Designing a nanobody against 2-hydroxychromene-2-carboxylate isomerase

The target is 2-hydroxychromene-2-carboxylate isomerase from Hyphomicrobiales, or possibly one domain of it.

Target sequence: MADKDPIAFYFDIFSPFAYLASHRIDAIAMRYGRTTDWRPVLVGITVLKVMGMKPLMTYPLKGPYLRRDAERLAQMWNVPFQFHGLKGHHSLNAMRAYVWLKQSDPALAKRFAQAMYRRLWVDNQDITQPEDVMVEAAKLGIDTTELRAAITSDAIKKALKDEVESAINKGVFGVPFVIADDEPFFGCDHLPMLEHWLEHGRWKTA

Its site combines loop residues, including I45 and T46, with helices that present nonpolar side chains (V50, M51, L92, V164, I168) and charged or polar ones (K49, K157, K161, E165, N169).

Starting nanobody: QVQLVESGGGLVQVGGSLRLSCVVSGSISNLPFIGWYRQAPGKRREMVADILGDLEPDYAGSVKGRFTISRDNAKKTSYLQMNNVKPEDTGVYYCRLSVLGEYWGQGTQVTVSS

The two are predicted to dock like this:
């Protein structure tokens, strides 16, 4: 039962829905005897370019709906959440930091990702600049001299690029995106379908 | 179906310049993951330069500062500007597109003569 691959959780700090799902995915996996692998994606910079799309929040009718949906889901799940008004921001440095941390300490990398999520979606503070990342890393006891060197290195830049390329080649078109035993699930509203899949291993119930 | 066609290869003197082109055709709207690779005789194919989305281009250490990758999404074309070429730059140059699969061109020969 327990020898299956980790459940892949594709996330981007800049996604409010991935932030919300990040509060539930590990507990869901654990309930069914599984582990998770949190895999970084740069949705706005890379995935949306493949799709020829703009960020969903920028669309006139869809954007307001998605904002309301994130807010009500946060309330239902009792997750702290405040929608930010920041413009021209991205998660590049945060995700490079995540990749470096994950190479040696996946548990610390998750705590860092959650700190960056809280910085953006609770405290409404910028995450774009290296200094934004170093401030949060320092609170976790991470060596910021080493971290700053890592996120500017060719090796870490390539590692993140390879992660994003791999995600897109597996069909990741947005986040949160979950792959469990080659079955894909997009969005917070598909987490119950993920649980059905993990429990039964098939779709037909009768 | 996606097809990649390289052009612009040929003979070039040491220290000279050459511009390679890769035209992409088929059902794709832009070139989000386009790169250039090369293969010298008896060696493995190696990355020369690539672009991923809006990220800054990456270069192999051996070509950094001498080669420049670019793309024109409207023309579905990637370019590799090769400056100050060296004998070790000799090889077959391939463009690669990685979008829901991996696509390679047929390659274009670059030969650096002394």
């Amino acid at each position: 039962m327990a020898d299956k691959d980790p459940i892949a959780f594709y996330f981007d700090i800049f996604s409010p829905f991935a932030y919300l799902a990040s509060h539930r995915i590990d507990a869901i996996a654990m309930r069914y005897g599984r582990t998770t692998d949190w895999r970084p994606v740069l949705v706005g910079i890379t995935v949306l370019k493949v799709m020829g799309m703009k960020p969903l929040m920028t669309y006139p009718l869809k954007g307001p709906y998605l904002r309301r949906d994130a807010e009500r889901l946060a309330q239902m799940w009792n997750v702290p959440f405040q929608f930010h008004g920041l413009k021209g921001h991205h998660s590049l440095n945060a995700m490079r930091a995540y990749v470096w941390l994950k190479q040696s300490d996946p548990a610390l990398a998750k705590r860092f990702a959650q700190a960056m999520y809280r910085r953006l979606w609770v405290d409404n503070q910028d995450i774009t600049q290296p200094e934004d990342v170093m401030v949060e890393a320092a609170k976790l006891g991470i060596d910021t001299t080493e971290l700053r060197a890592a996120i500017t290195s060719d090796a870490i830049k390539k590692a993140l690029k390879d992660e994003v390329e791999s995600a897109i080649n597996k069909g990741v078109f947005g986040v949160p995106f979950v792959i469990a035993d080659d079955e894909p699930f997009f969005g917070c509203d598909h987490l119950p379908m993920l649980e059905h899949w993990l429990e039964h291993g098939r779709w037909k119930t009768a | 179906q996606v097809q990649l066609v390289e052009s612009g290869g040929g003979l070039v003197q040491v220290g000279g310049s050459l511009r390679l082109s890769c035209v992409v055709s088929g059902s794709i709207s832009n070139l989000p993951f386009i790169g250039w690779y090369r293969q010298a005789p008896g060696k493995r194919r190696e990355m020369v330069a690539d672009i991923l989305g809006d990220l800054e281009p990456d270069y192999a250490g051996s070509v950094k500062g001498r080669f420049t990758i670019s793309r024109d999404n409207a023309k579905k074309t990637s370019y590799l500007q090769m400056n100050n070429v060296k004998p070790e730059d000799t090889g077959v140059y391939y463009c690669r597109l990685s979008v829901l699969g991996e696509y390679w061109g047929q390659g274009t020969q670059v030969t650096v003569s002394s």

Numbering is sequential along each chain and follows no antibody scheme. All structures and outcomes are computed rather than measured, with each effect judged by comparing predicted interfaces. Each design is made from the best so far, called the template. The first template is the starting nanobody, which cannot be placed reliably on the target.

1. What does the swap L52P in CDR2 do?

Prediction: The design ranks lower, and the template stays. Neither leucine nor proline gives a dependable pose, so contacts cannot explain the difference.

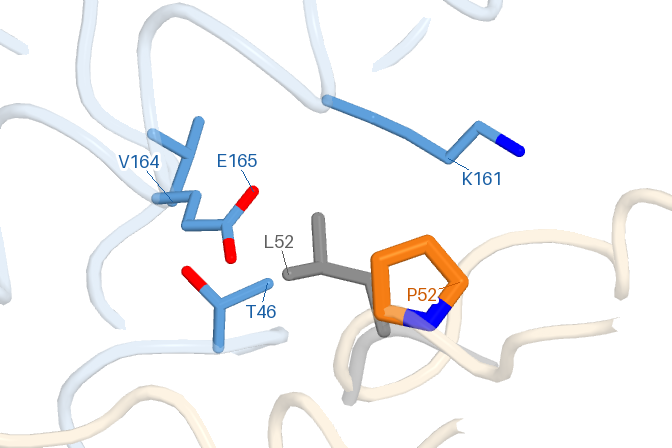
L52P is shown with the old side chain gray, the new one orange, and target T46, K161, V164 and E165 blue. In every panel, a dashed line is a polar contact in that particular model; the text goes by what most predictions agree on, which may be fewer bonds.

2. What does L52F do at the same position?

Prediction: The modelled interface improves greatly, and this design becomes the template. The nanobody now has a defined pose, with F52 resting against target T46, K161, V164 and E165. The broad ring probably covers the valine and the carbon portions of its polar neighbours better than leucine or proline can.

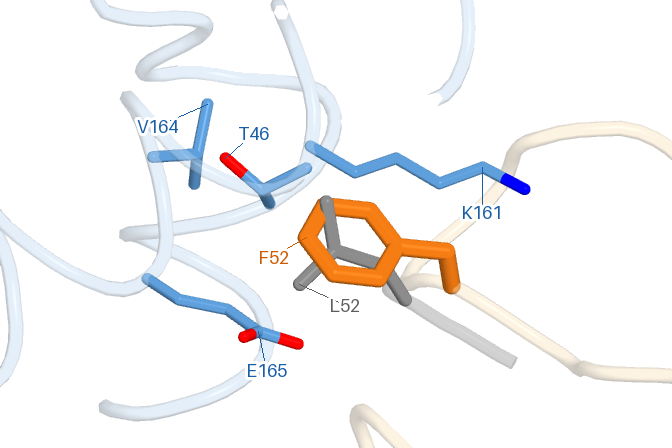
L52F is shown with target T46, K161, V164 and E165.

3. How does the nanobody fare with L55N in CDR2 and L100N in CDR3?

Prediction: It ranks far lower, and neither swap is kept. In the template, L55 nestles against target I45 and L92, while L100 grazes target I168 and N169. With the asparagines, the pose becomes uncertain. A polar amide plausibly suits the nonpolar patch at binder position 55 poorly, though either swap could contribute.

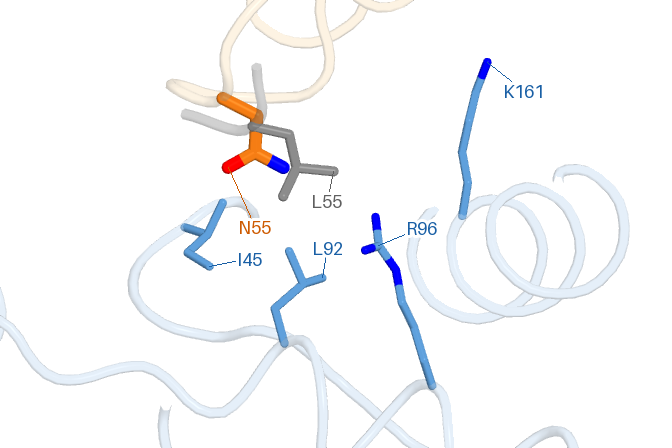
L55N is shown with target I45, L92, R96 and K161.

4. What follows from V99T and L100G together in CDR3?

Prediction: The pair is expected to improve binding, and both swaps enter the template. V99 lies against target V50, whereas T99 only brushes it. G100, like the leucine, skims target I168 and N169, and the backbone of binder G101 loses its hydrogen bond to target N169. These reduced contacts do not explain the gain.

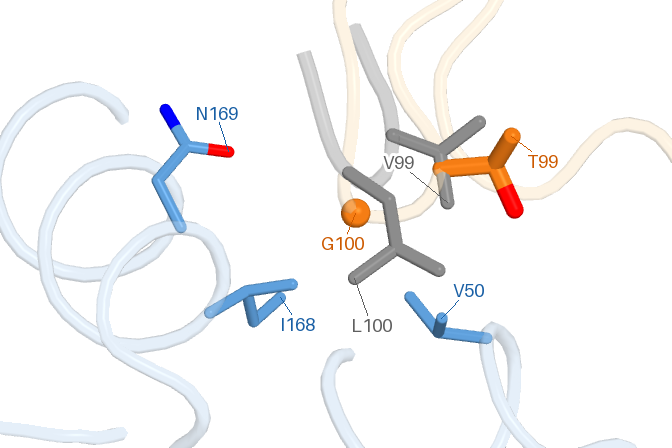
V99T and L100G are shown with target V50, I168 and N169.

5. What happens when F33Y in CDR1 accompanies F52V in CDR2?

Prediction: The modelled interface deteriorates sharply, so the template keeps both phenylalanines. F33 contacts target T46, V50 and I168, but Y33 meets E165 instead. V52 retains target V164 and E165 while losing T46 and K161. Among other rearrangements, binder D50 loses its salt bridge to target K161, and binder D54 its backbone hydrogen bond to target I45. The added hydroxyl, the smaller side chain or both may be responsible.

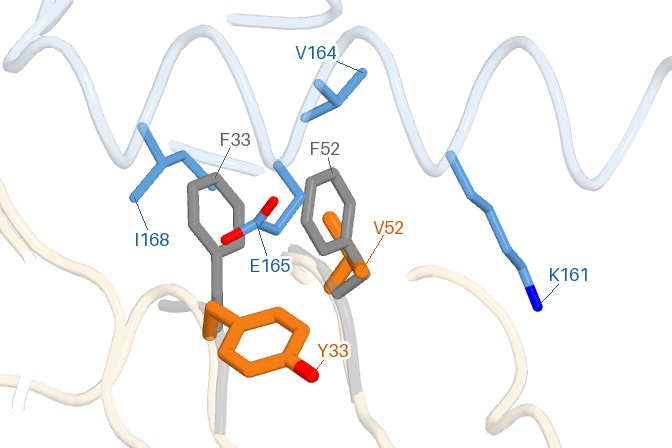
F33Y and F52V are shown with target K161, V164, E165 and I168, the old binder laid onto the new pose.

6. What is the effect of G101Y in CDR3?

Prediction: Binding is predicted to be greatly impaired, and glycine stays. G101 lightly touches target N169, while tyrosine finds no lasting contact. The loop may need glycine's small size or backbone freedom here.

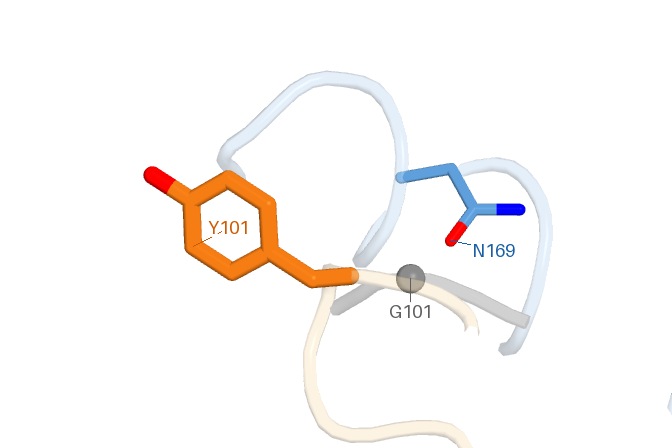
G101Y is shown with target N169.

7. How do S29L in CDR1 and S98G in CDR3 change the ranking?

Prediction: The design ranks higher and becomes the template. S29 has no stable partner, whereas L29 reaches target M51, a good nonpolar match. G98 gives up the serine's hydrogen bond to target E165 and keeps only a faint contact, while binder F33 now leans on that glutamate. The new packing may outweigh the lost bond, but neither swap can be credited alone.

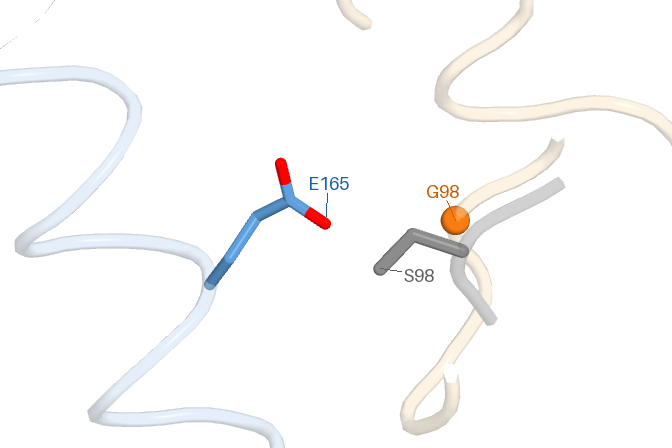
S98G is shown with target E165.

8. What if T99V restores the original CDR3 valine?

Prediction: The modelled interface deteriorates, and T99 remains. Valine presses more fully against target V50 than threonine does, so the extent of contact does not explain the result. The comparison does show that threonine is preferred in this template.

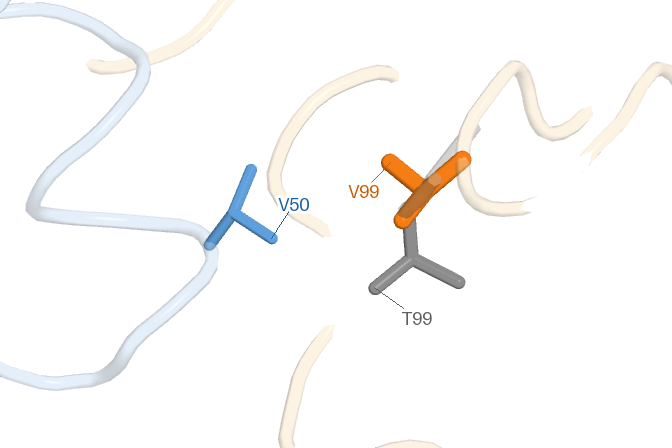
T99V is shown with target V50.

9. Where does P32A in CDR1 rank?

Prediction: It ranks lower and is dropped. Alanine keeps proline's contacts with target K49 and V50. The binder even gains contacts elsewhere, including F33 with target V164 and T99 with target V50. Proline's advantage may therefore lie in restraining the loop.

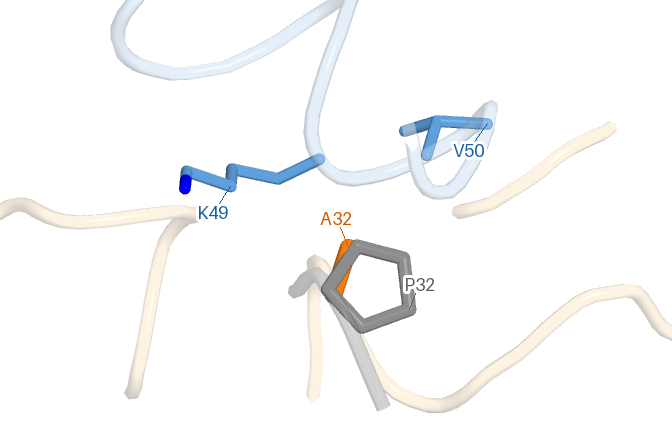
P32A is shown with target K49 and V50.

10. How does P32S compare with the template?

Prediction: The swap is expected to impair binding severely, so proline stays. S32 still meets target V50 and forms a hydrogen bond to the backbone of target K49, while binder N30 gains one to the backbone of target V50. As with alanine, lost rigidity may be the cost, and serine's polarity beside a valine could add to it.

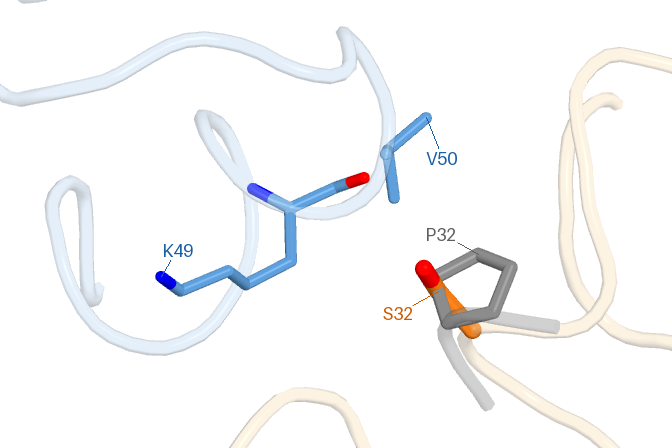
P32S is shown with target K49 and V50.

11. What comes of L55I in CDR2?

Prediction: The ranking is essentially unchanged, and the template keeps leucine. Isoleucine holds on to target L92 but loses I45. A nonpolar side chain of the same size seems to be tolerated despite its different branching.

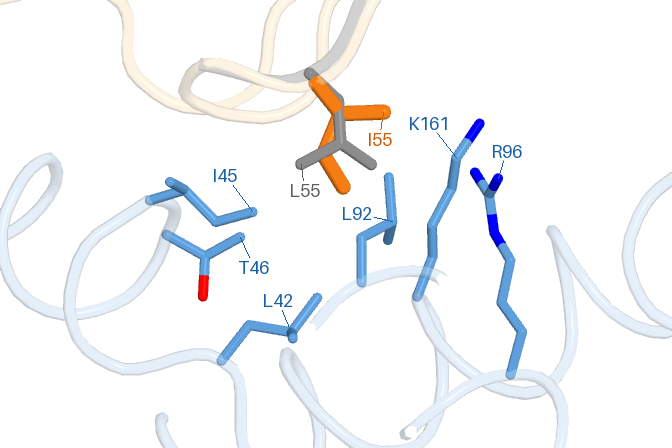
L55I is shown with target L42, I45, T46, L92, R96 and K161.

12. What results from combining N30D in CDR1 with T99V in CDR3?

Prediction: The combination ranks lower and is set aside. N30 donates a hydrogen bond to the backbone of target K49, whereas D30 has no persistent contact. Binder position 99 moves from target V50 to the fringe of I168 and N169. The backbones of binder G98, G100 and G101 gain hydrogen bonds to target N169, but binder F33 leaves target E165. Since T99V alone also ranks lower, the share due to N30D is unclear.

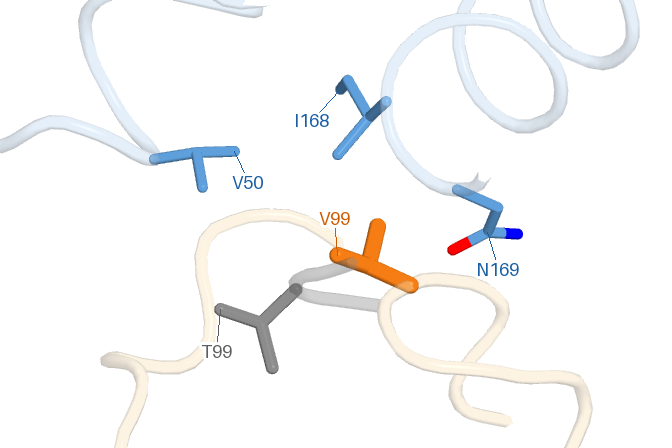
T99V is shown with target V50, I168 and N169.

13. How does the interface respond to D58N in CDR2?

Prediction: The modelled interface deteriorates markedly, and aspartate is retained. D58 forms salt bridges with target K157 and K161, while N58 only grazes K161. Binder D54 also loses its packing against target I45. Because the amide is similar in size, the missing negative charge is the likely cause.

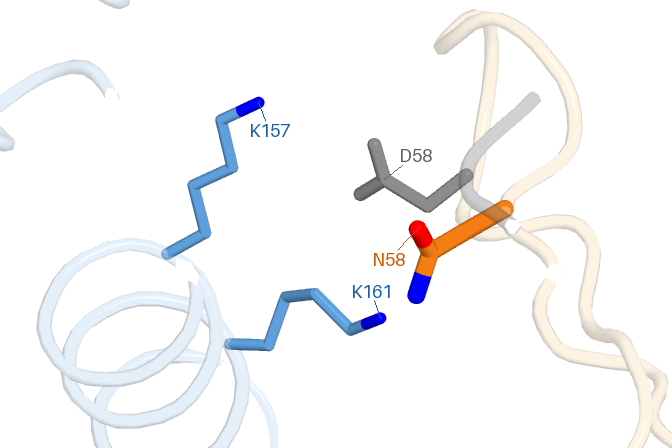
D58N is shown with target K157 and K161.

14. What does F33Y in CDR1 do on its own?

Prediction: The design ranks far lower, and F33 stays. Phenylalanine sits among target T46, V50, E165 and I168, but tyrosine makes no consistent contact and the pose shifts. Binder R96 loses its salt bridge to target E165, and binder D50 comes close to that like charge. Binder N30 and L55 lose contacts too. The snug site probably cannot accommodate the hydroxyl, which also fits design 5.

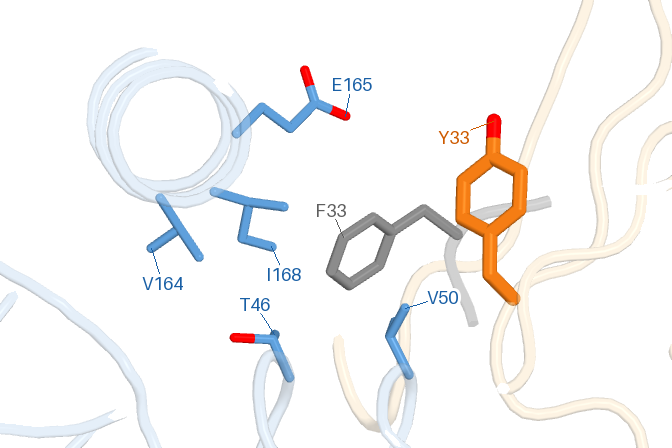
F33Y is shown with target T46, V50, V164, E165 and I168.

15. What happens when L55I in CDR2 is paired with T99V in CDR3?

Prediction: The pair is predicted to impair binding, and the template stands. I55 again keeps target L92 and loses I45. V99 settles against target I168 rather than V50, and the neighbouring binder glycines gain backbone hydrogen bonds to target N169. Designs 8 and 11 point to T99V as the likelier cause.

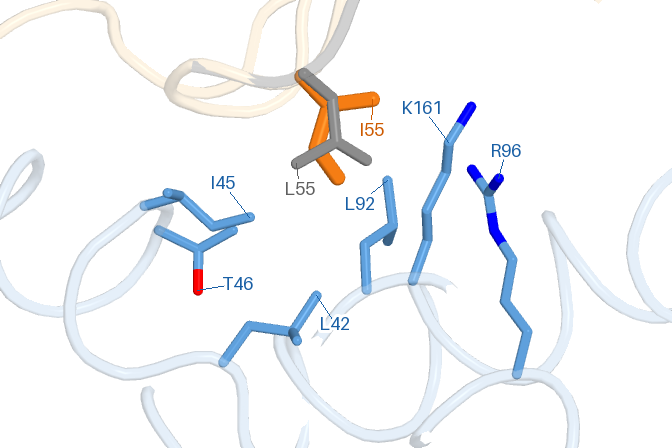
L55I is shown with target L42, I45, T46, L92, R96 and K161.

The best overall is design 7, which carries S29L, L52F, S98G, V99T and L100G. It ranks far higher than the start, and its interface is predicted with confidence.

Final sequence: QVQLVESGGGLVQVGGSLRLSCVVSGSILNLPFIGWYRQAPGKRREMVADIFGDLEPDYAGSVKGRFTISRDNAKKTSYLQMNNVKPEDTGVYYCRLGTGGEYWGQGTQVTVSS

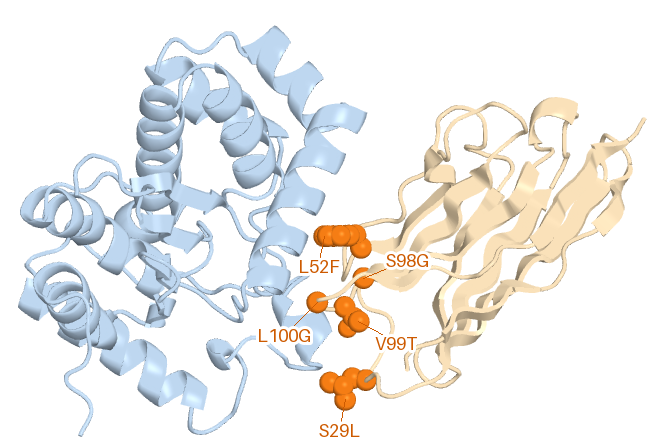
The final complex is shown with the target pale blue, the binder pale orange and side chains that differ from the start as orange spheres.

Against this target, the predictions favor a nonpolar core: phenylalanines at binder positions 33 and 52 around target T46 and E165, and leucine or isoleucine at binder position 55 against target L92. Complementary charges surround it, with binder D58 facing target K157 and K161, binder D50 facing K161, binder D54 facing K49 and binder R96 facing E165. Of these, only D58 is tested by a swap.

In the binder's CDR1, the favored design has proline at 32, L29 against target M51 and N30 bonded to the target backbone. Its CDR3 has threonine at 99 among glycines at 98, 100 and 101. The predictions argue against tyrosine at binder position 33 or 101, a neutral amide at 58, alanine or serine at 32 and valine at 99, even when such swaps add contacts elsewhere.